Biochemist: A tryptophan, the largest of side chains, stands out in this site on a transposase from Lactobacillaceae.

The target is: MGLQALNQTRVQLMHRFTQNSREYRVLKHHWRLFLKTYSDLNQHKSQWFAHLKNWFTQEQLVLQGLELNSIFQHTYFVAHSLVDALRCRDYLKFSQILNRADKVSPQLETTIKTYRKKLSLIRNMMTSNYSNGPLEGVNRKIKQIKRTAYGYRNWSHFYTRIRIEFTIQIKKEDQFENELIFL

The starting minibinder, 69 residues long, is: MSEKEFRIAALEFTLQLLESDLKMLEDLYKEELEDPPDSESKELRKEFPKKIKEVKKAIREVKKELKEV

Backbone model:
Amino acid sequence: MGLQALNQTRVQLMHRFTQNSREYRVLKHHWRLFLKTYSDLNQHKSQWFAHLKNWFTQEQLVLQGLELNSIFQHTYFVAHSLVDALRCRDYLKFSQILNRADKVSPQLETTIKTYRKKLSLIRNMMTSNYSNGPLEGVNRKIKQIKRTAYGYRNWSHFYTRIRIEFTIQIKKEDQFENELIFL
Amino acid sequence: MSEKEFRIAALEFTLQLLESDLKMLEDLYKEELEDPPDSESKELRKEFPKKIKEVKKAIREVKKELKEV
Repeated sequence: MGLQALNQTRVQLMHRFTQNSREYRVLKHHWRLFLKTYSDLNQHKSQWFAHLKNWFTQEQLVLQGLELNSIFQHTYFVAHSLVDALRCRDYLKFSQILNRADKVSPQLETTIKTYRKKLSLIRNMMTSNYSNGPLEGVNRKIKQIKRTAYGYRNWSHFYTRIRIEFTIQIKKEDQFENELIFL
Repeated sequence: MSEKEFRIAALEFTLQLLESDLKMLEDLYKEELEDPPDSESKELRKEFPKKIKEVKKAIREVKKELKEV
């Protein structure tokens, strides 16, 4: 649901540009990279992008798409965060992401509204153990499908990279994590 | 909520997630077919039908479990 909403948002944004534009080509031909979490994008090794006739890292290419629209950027990060919280059975993080103030696309807002309506069910699926039966089988099927269609990544690297990219040089996230270790 | 009611709700939600994933895979496959193939596209064009079949099988399994509840 979250990545479908992201994909629909990419397509809607793409159609605001002419088919010959650089912006259209970034969004159209590189959709596979937008389905990767930011931390799964190669950030060091350039590769050739034939549709752009240039060398970029995967990170550099995705950032060109995210810079086109702030709502698309927020939608990208929120969608991936929701998918990862569900996969990791992290109810607290999942609930916190649902209460974020960032404006996202209408497609992802619809998904978030559905998650809010089902929040008690989702919590029960993450925490309770109906012995063996359907819940464990259901969770295995979800996990299997998401692994084959989606990626996931470490949140601390993701947050650090965003701050560097937007000229924030301080690695406060790493410093706070060290402080929490002593708590 | 009773154990049966919870199981039905969990299976229905899982079905909703699977149908959403199927729709996304089908839309991506259509989008991929709109362009001339390249080396990456050739591999994806082989993998999309396989993934779509896997998701359709999972949907059928969940629907069968719903009938058995």

How do they meet?

Structural biologist: Every structure and binding effect here is a prediction rather than a measurement. That tryptophan, target W31, meets L28 from the binder's first helix and F48 from its second. Earlier in the first helix, F6, A10 and F13 cover a hydrophobic patch around target M125.

Biochemist: Any binding benefit from F13L?

Structural biologist: None, it's a predicted liability. Phenylalanine reaches target Y115, K118, L121, I122 and M125. Leucine, in a shifted pose, keeps only K118 and L121, so it seems too small for this patch.

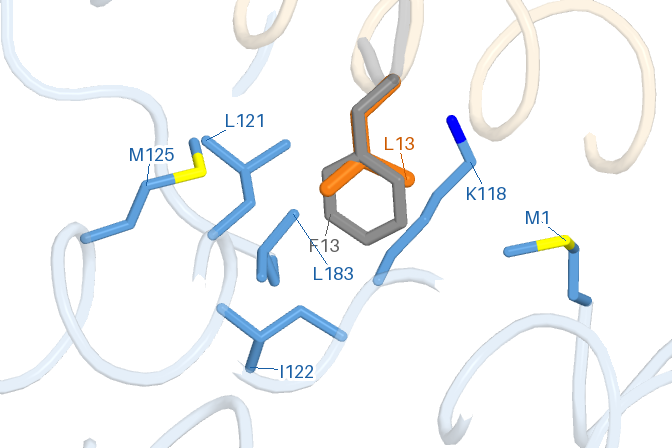
F13L near target K118, L121, I122 and M125, with the old side chain gray, the new one orange and target residues blue. In every panel, a dashed line is a polar contact in that particular model; some don't hold up in repeat predictions, and the text doesn't count them.

Biochemist: Would L17H disrupt binding?

Structural biologist: No, it enhances predicted binding, and it stays. Histidine keeps leucine's contact with target M1, then adds packing against target Y115 and a hydrogen bond to it that leucine cannot make. Binder Q16 also gains a hydrogen bond to target K118.

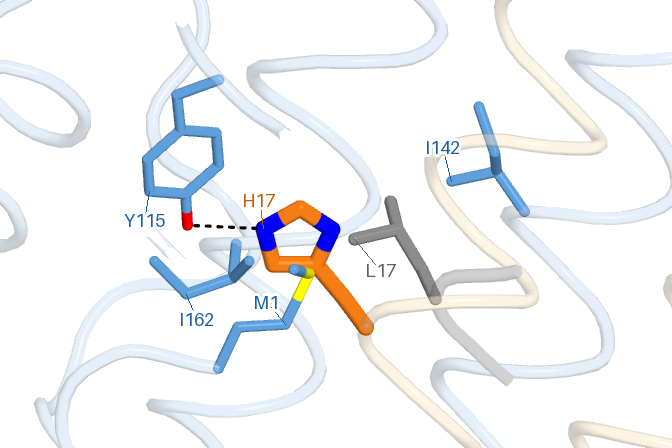
L17H with target M1 and Y115.

Biochemist: Does the binder bind better with E31M?

Structural biologist: No, about the same in the prediction, so E31 remains. Salt bridges to target R10 and K28 give way to packing against V11, M14 and K28, apparently an even trade.

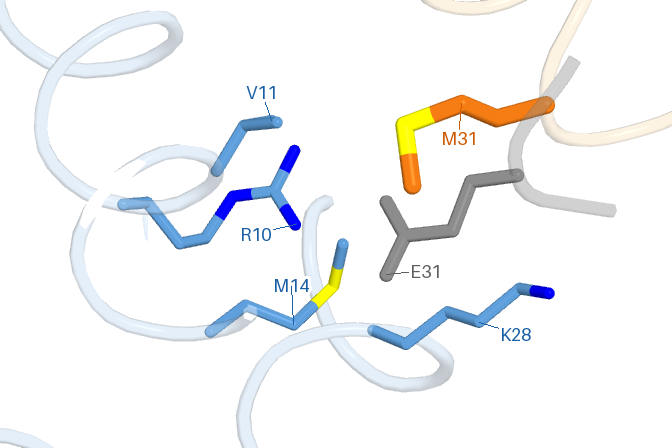
E31M with target R10, V11, M14 and K28.

Biochemist: How should A9G rank against the best design so far?

Structural biologist: Above it in predicted binding, so it joins L17H. Alanine rests against target L121, whereas glycine hardly reaches it, and binder F13 loses target K118 and L121. Lost contacts don't explain a gain, though removing the methyl may let the helix settle differently.

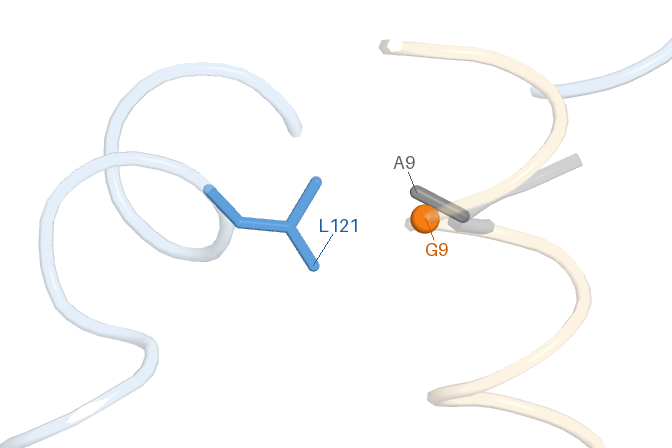
A9G beside target L121.

Biochemist: Any benefit from A10G, Q16Y and S20G together?

Structural biologist: None, predicted binding weakens. The glycines largely give up A10's packing against target M125 and lose S20's hydrogen bonds to target Q4 and the M1 backbone. Tyrosine meets target T114 but drops glutamine's bond to K118. Any of these could contribute.

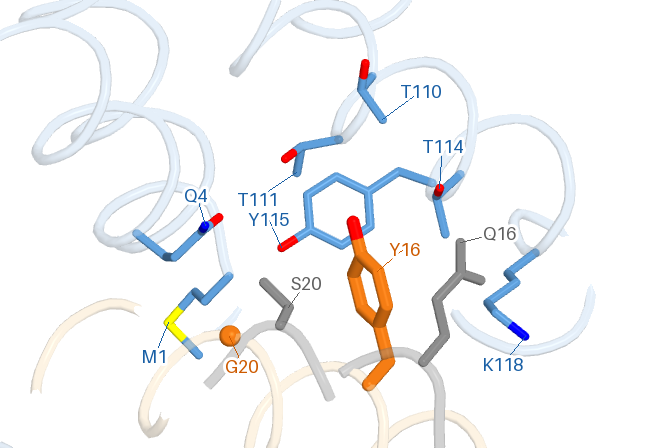
Q16Y and S20G with target M1, Q4, T114 and K118.

Biochemist: Would L18V disrupt binding?

Structural biologist: No, modelled binding looks undisturbed. This first-helix leucine has no consistent partner, and valine finds target I142 without evident benefit. L18 stays.

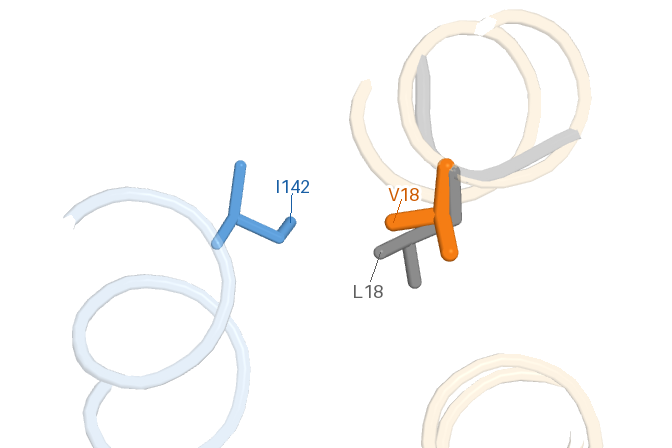
L18V beside target I142.

Biochemist: Is binding better with F48Y?

Structural biologist: No, it's predicted to be far worse. Both rings lie against target W31, so the contacts don't account for it. Perhaps the added hydroxyl loses water without finding a hydrogen-bond partner.

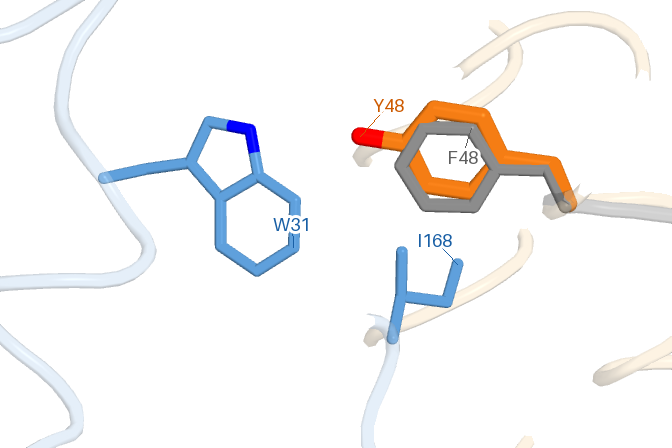
F48Y with target W31 and I168.

Biochemist: Where does the G9D variant rank?

Structural biologist: Below the best design so far in predicted binding. Aspartate restores contact with target L121, while binder Q16 loses its bond to target K118. A carboxylate probably sits poorly beside leucine, and even alanine fares worse here than glycine.

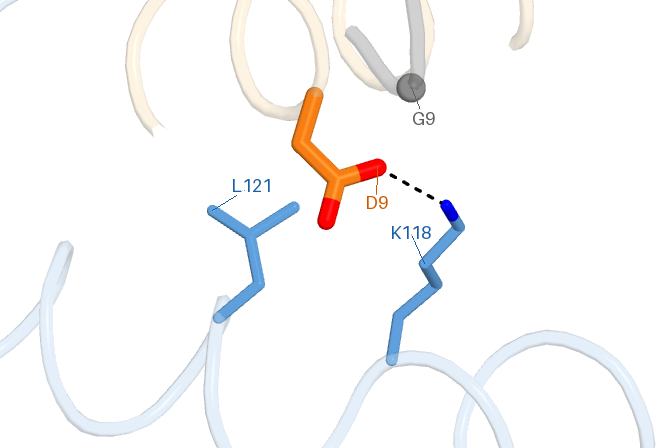
G9D with target K118 and L121.

Biochemist: Any benefit from combining F6E, L11F and F13W?

Structural biologist: None, they're a large predicted liability. Glutamate abandons F6's packing against target L121, N124 and M125, and position 11 has no stable partner either way. Tryptophan stays on F13's patch and reaches target L86, but binder H17 loses target Y115. Trading a hydrophobic ring for a charge is a plausible cause, though it isn't isolated.

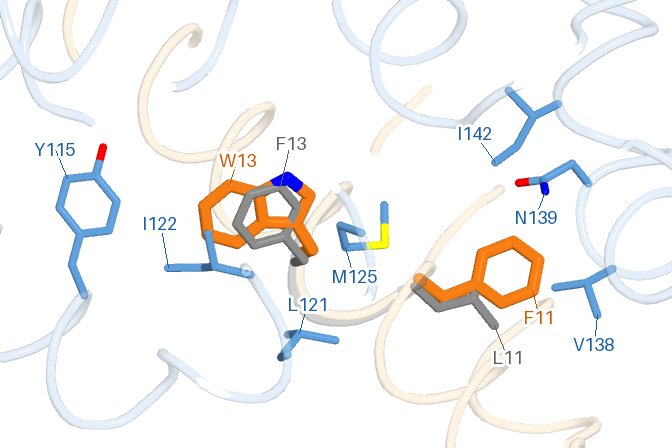
F13W and L11F with target Y115, I122, M125 and V138.

Biochemist: Would E31V disrupt binding?

Structural biologist: No, predicted binding holds level, and E31 is retained. Like methionine, valine exchanges the salt bridges for packing against target V11, M14 and K28. This spot seems to accept either chemistry.

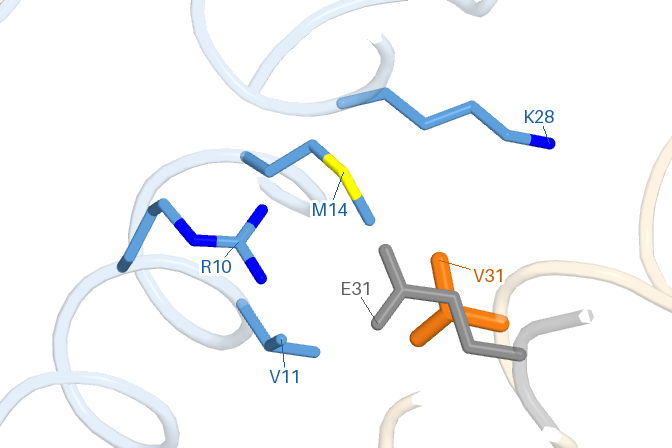
E31V with target R10, V11, M14 and K28.

Biochemist: Does it bind better with Q16H, L44G and K51R?

Structural biologist: No, worse by prediction. Histidine keeps target M1 but loses the K118 hydrogen bond. In the second helix, glycine removes L44's packing against target W31 and R32 and may loosen the helix, while position 51 stays unengaged. Their effects can't be separated.

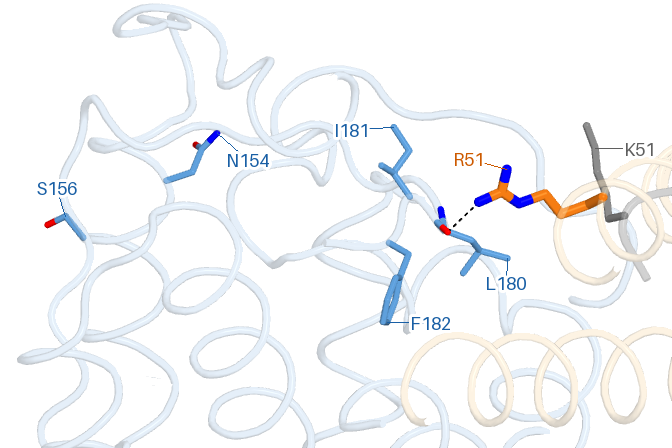
K51R with target N154, S156 and F182.

Biochemist: How does a variant with G9F, D35E and A58S rank?

Structural biologist: Far below the best design so far in computed binding. Phenylalanine meets target K118, L121 and M125, but binder F6 loses L121 and A10 loses M125, suggesting that the ring crowds its neighbours out. In the binder's loop, E35 hydrogen-bonds to target H29, and position 58 still lacks a partner. With three mutations, blame is uncertain.

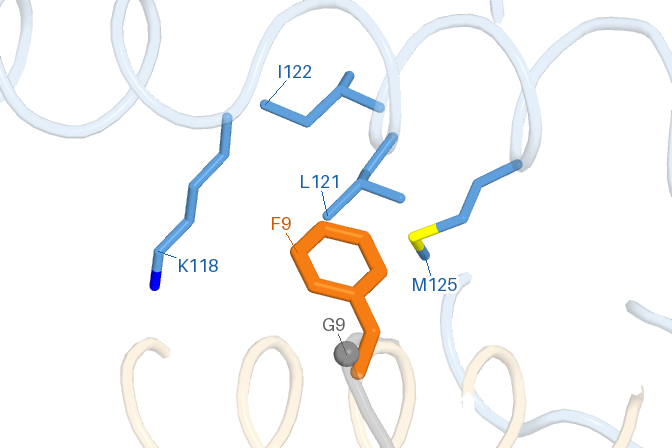
G9F with target K118, L121, I122 and M125.

Biochemist: Any benefit from E47A?

Structural biologist: No predicted benefit, no harm, and it isn't kept. Neither residue at this second-helix position consistently touches the target.

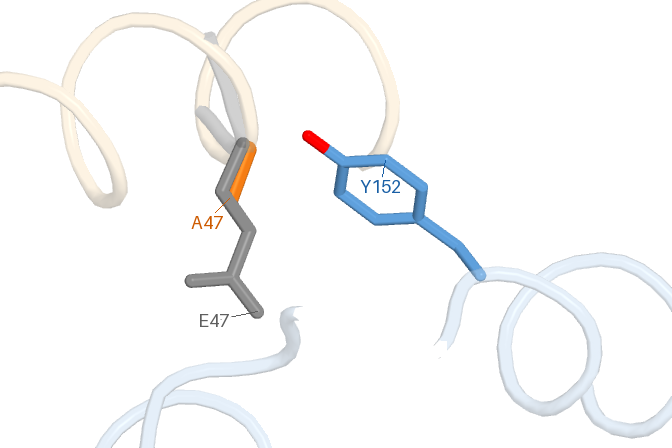
E47A with target Y152.

Biochemist: Would E3D, K23R and L28Y disrupt binding?

Structural biologist: Yes, severely, in the prediction. Position 3 remains unengaged, and arginine meets target Q4 as lysine does. Tyrosine adds target L35 and I162 to leucine's N7 and W31, but binder F48 loses W31 and M24 loses N7. The larger ring may displace them, although it never appears alone.

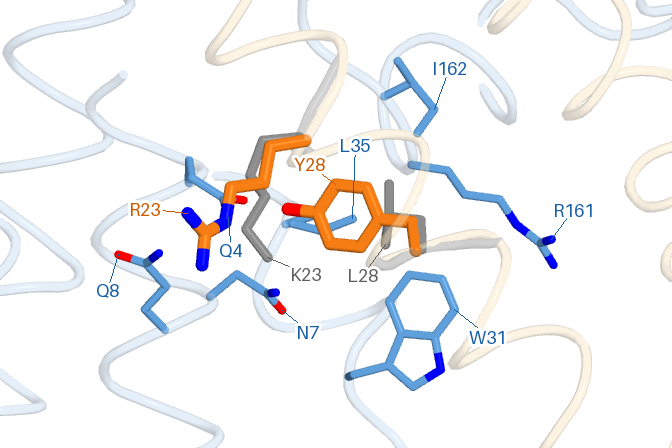
L28Y and K23R with target Q4, N7, W31, L35 and I162.

Biochemist: Is binding better with E54D?

Structural biologist: No, it's expected to be about the same. Aspartate touches target I145 where glutamate has no lasting contact, but that seems to add little. E54 stays.

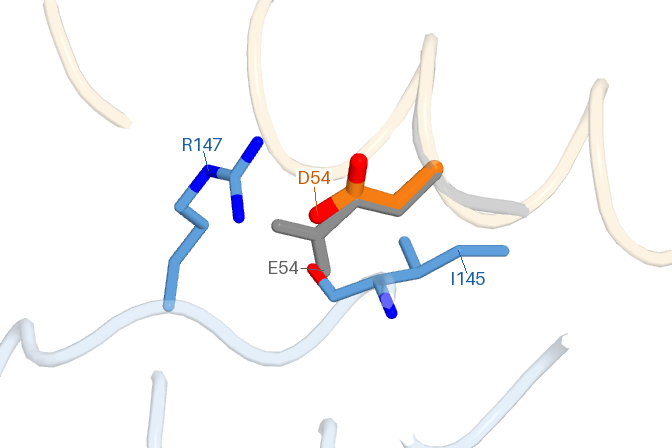
E54D with target I145 and R147.

Biochemist: Where do A10V, Q16M and E65W together rank?

Structural biologist: Above the best design so far in predicted binding, and all are carried forward. Valine keeps alanine's contact with target M125 using a larger side chain. Methionine trades glutamine's hydrogen bond for packing against target T114 and K118, still touching M1. Tryptophan reaches target A149 from a previously unengaged second-helix position. More buried nonpolar surface may explain it, but the credit belongs to the set.

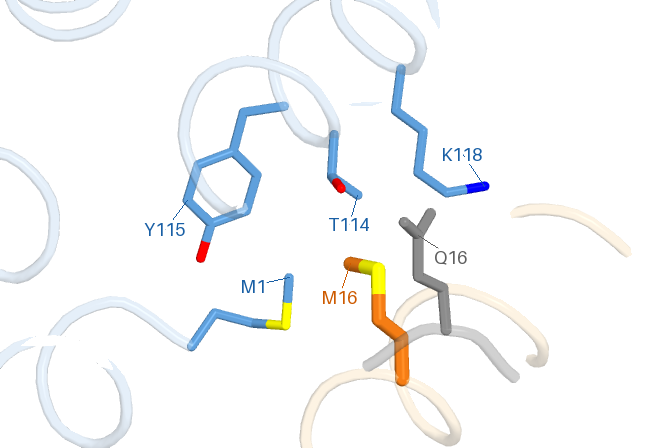
Q16M with target M1, T114, Y115 and K118.

Biochemist: Any benefit from K57H?

Structural biologist: Neither benefit nor harm is predicted, so K57 remains. Neither side chain holds on to the target from this part of the second helix.

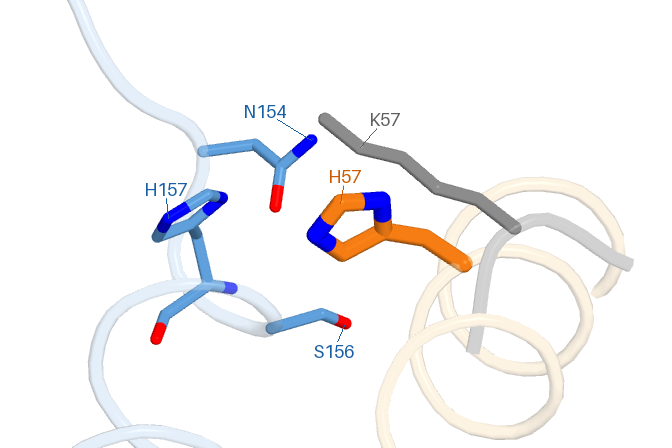
K57H with target N154, S156 and H157.

Biochemist: Would S20F disrupt binding?

Structural biologist: Yes, predicted binding falls sharply. Phenylalanine touches target M1, Q4, T111 and Y115 but cannot make serine's hydrogen bond to the M1 backbone. Binder F13 also loses target Y115, and F6 loses target L121 and N124, so the bulk probably pushes the helix out of place.

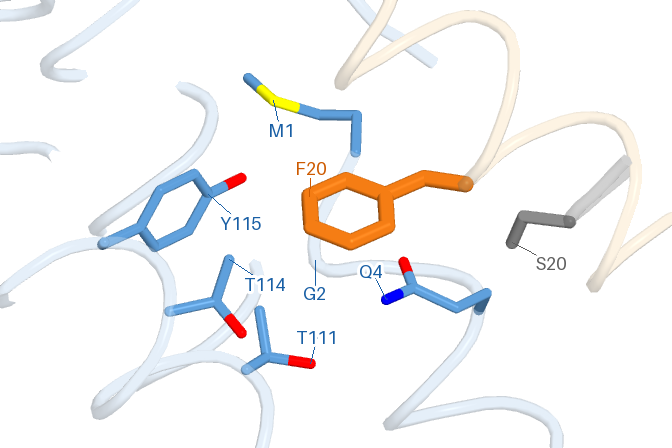
S20F with target M1, Q4, T111 and Y115.

Biochemist: Which design is best overall?

Structural biologist: The one carrying A9G, A10V, Q16M, L17H and E65W. It's predicted to bind far better than the start, with a confidently modelled interface.

Its sequence is: MSEKEFRIGVLEFTLMHLESDLKMLEDLYKEELEDPPDSESKELRKEFPKKIKEVKKAIREVKKWLKEV

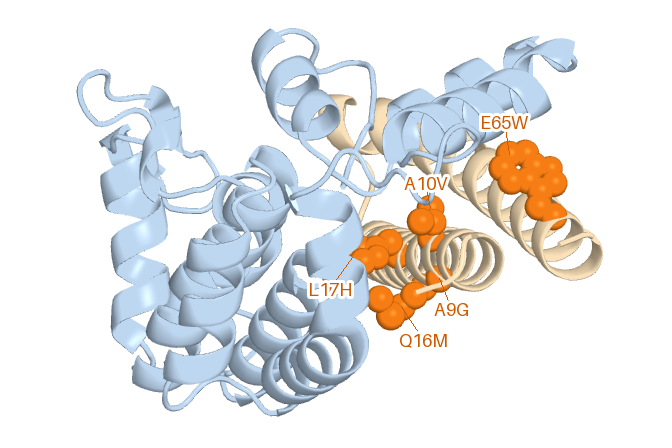
The final complex, with the target pale blue, the binder pale orange and side chains that differ from the start as orange spheres.

Biochemist: So what does this target want from a binder?

Structural biologist: The predictions favor covering two hydrophobic patches. Binder F6, V10 and F13 gather around target M125, while binder L28, L44 and F48 surround target W31. Between them, they favor histidine at binder position 17, bonding to target Y115, and a small serine at 20, bonding to the target's backbone. Glycine is preferred at 9, and V10, M16 and W65 help as a group. Position 31 takes glutamate or a nonpolar residue, and the mutations at 47, 54 and 57 matter little.

They argue against shrinking binder F13, adding a hydroxyl to F48, or placing aspartate at 9 or a bulky ring at 20. Evidence for keeping F6, L28 and L44 is less direct, coming from combined mutations. The pose moves in every variant, so weigh each new contact against what its neighbours lose.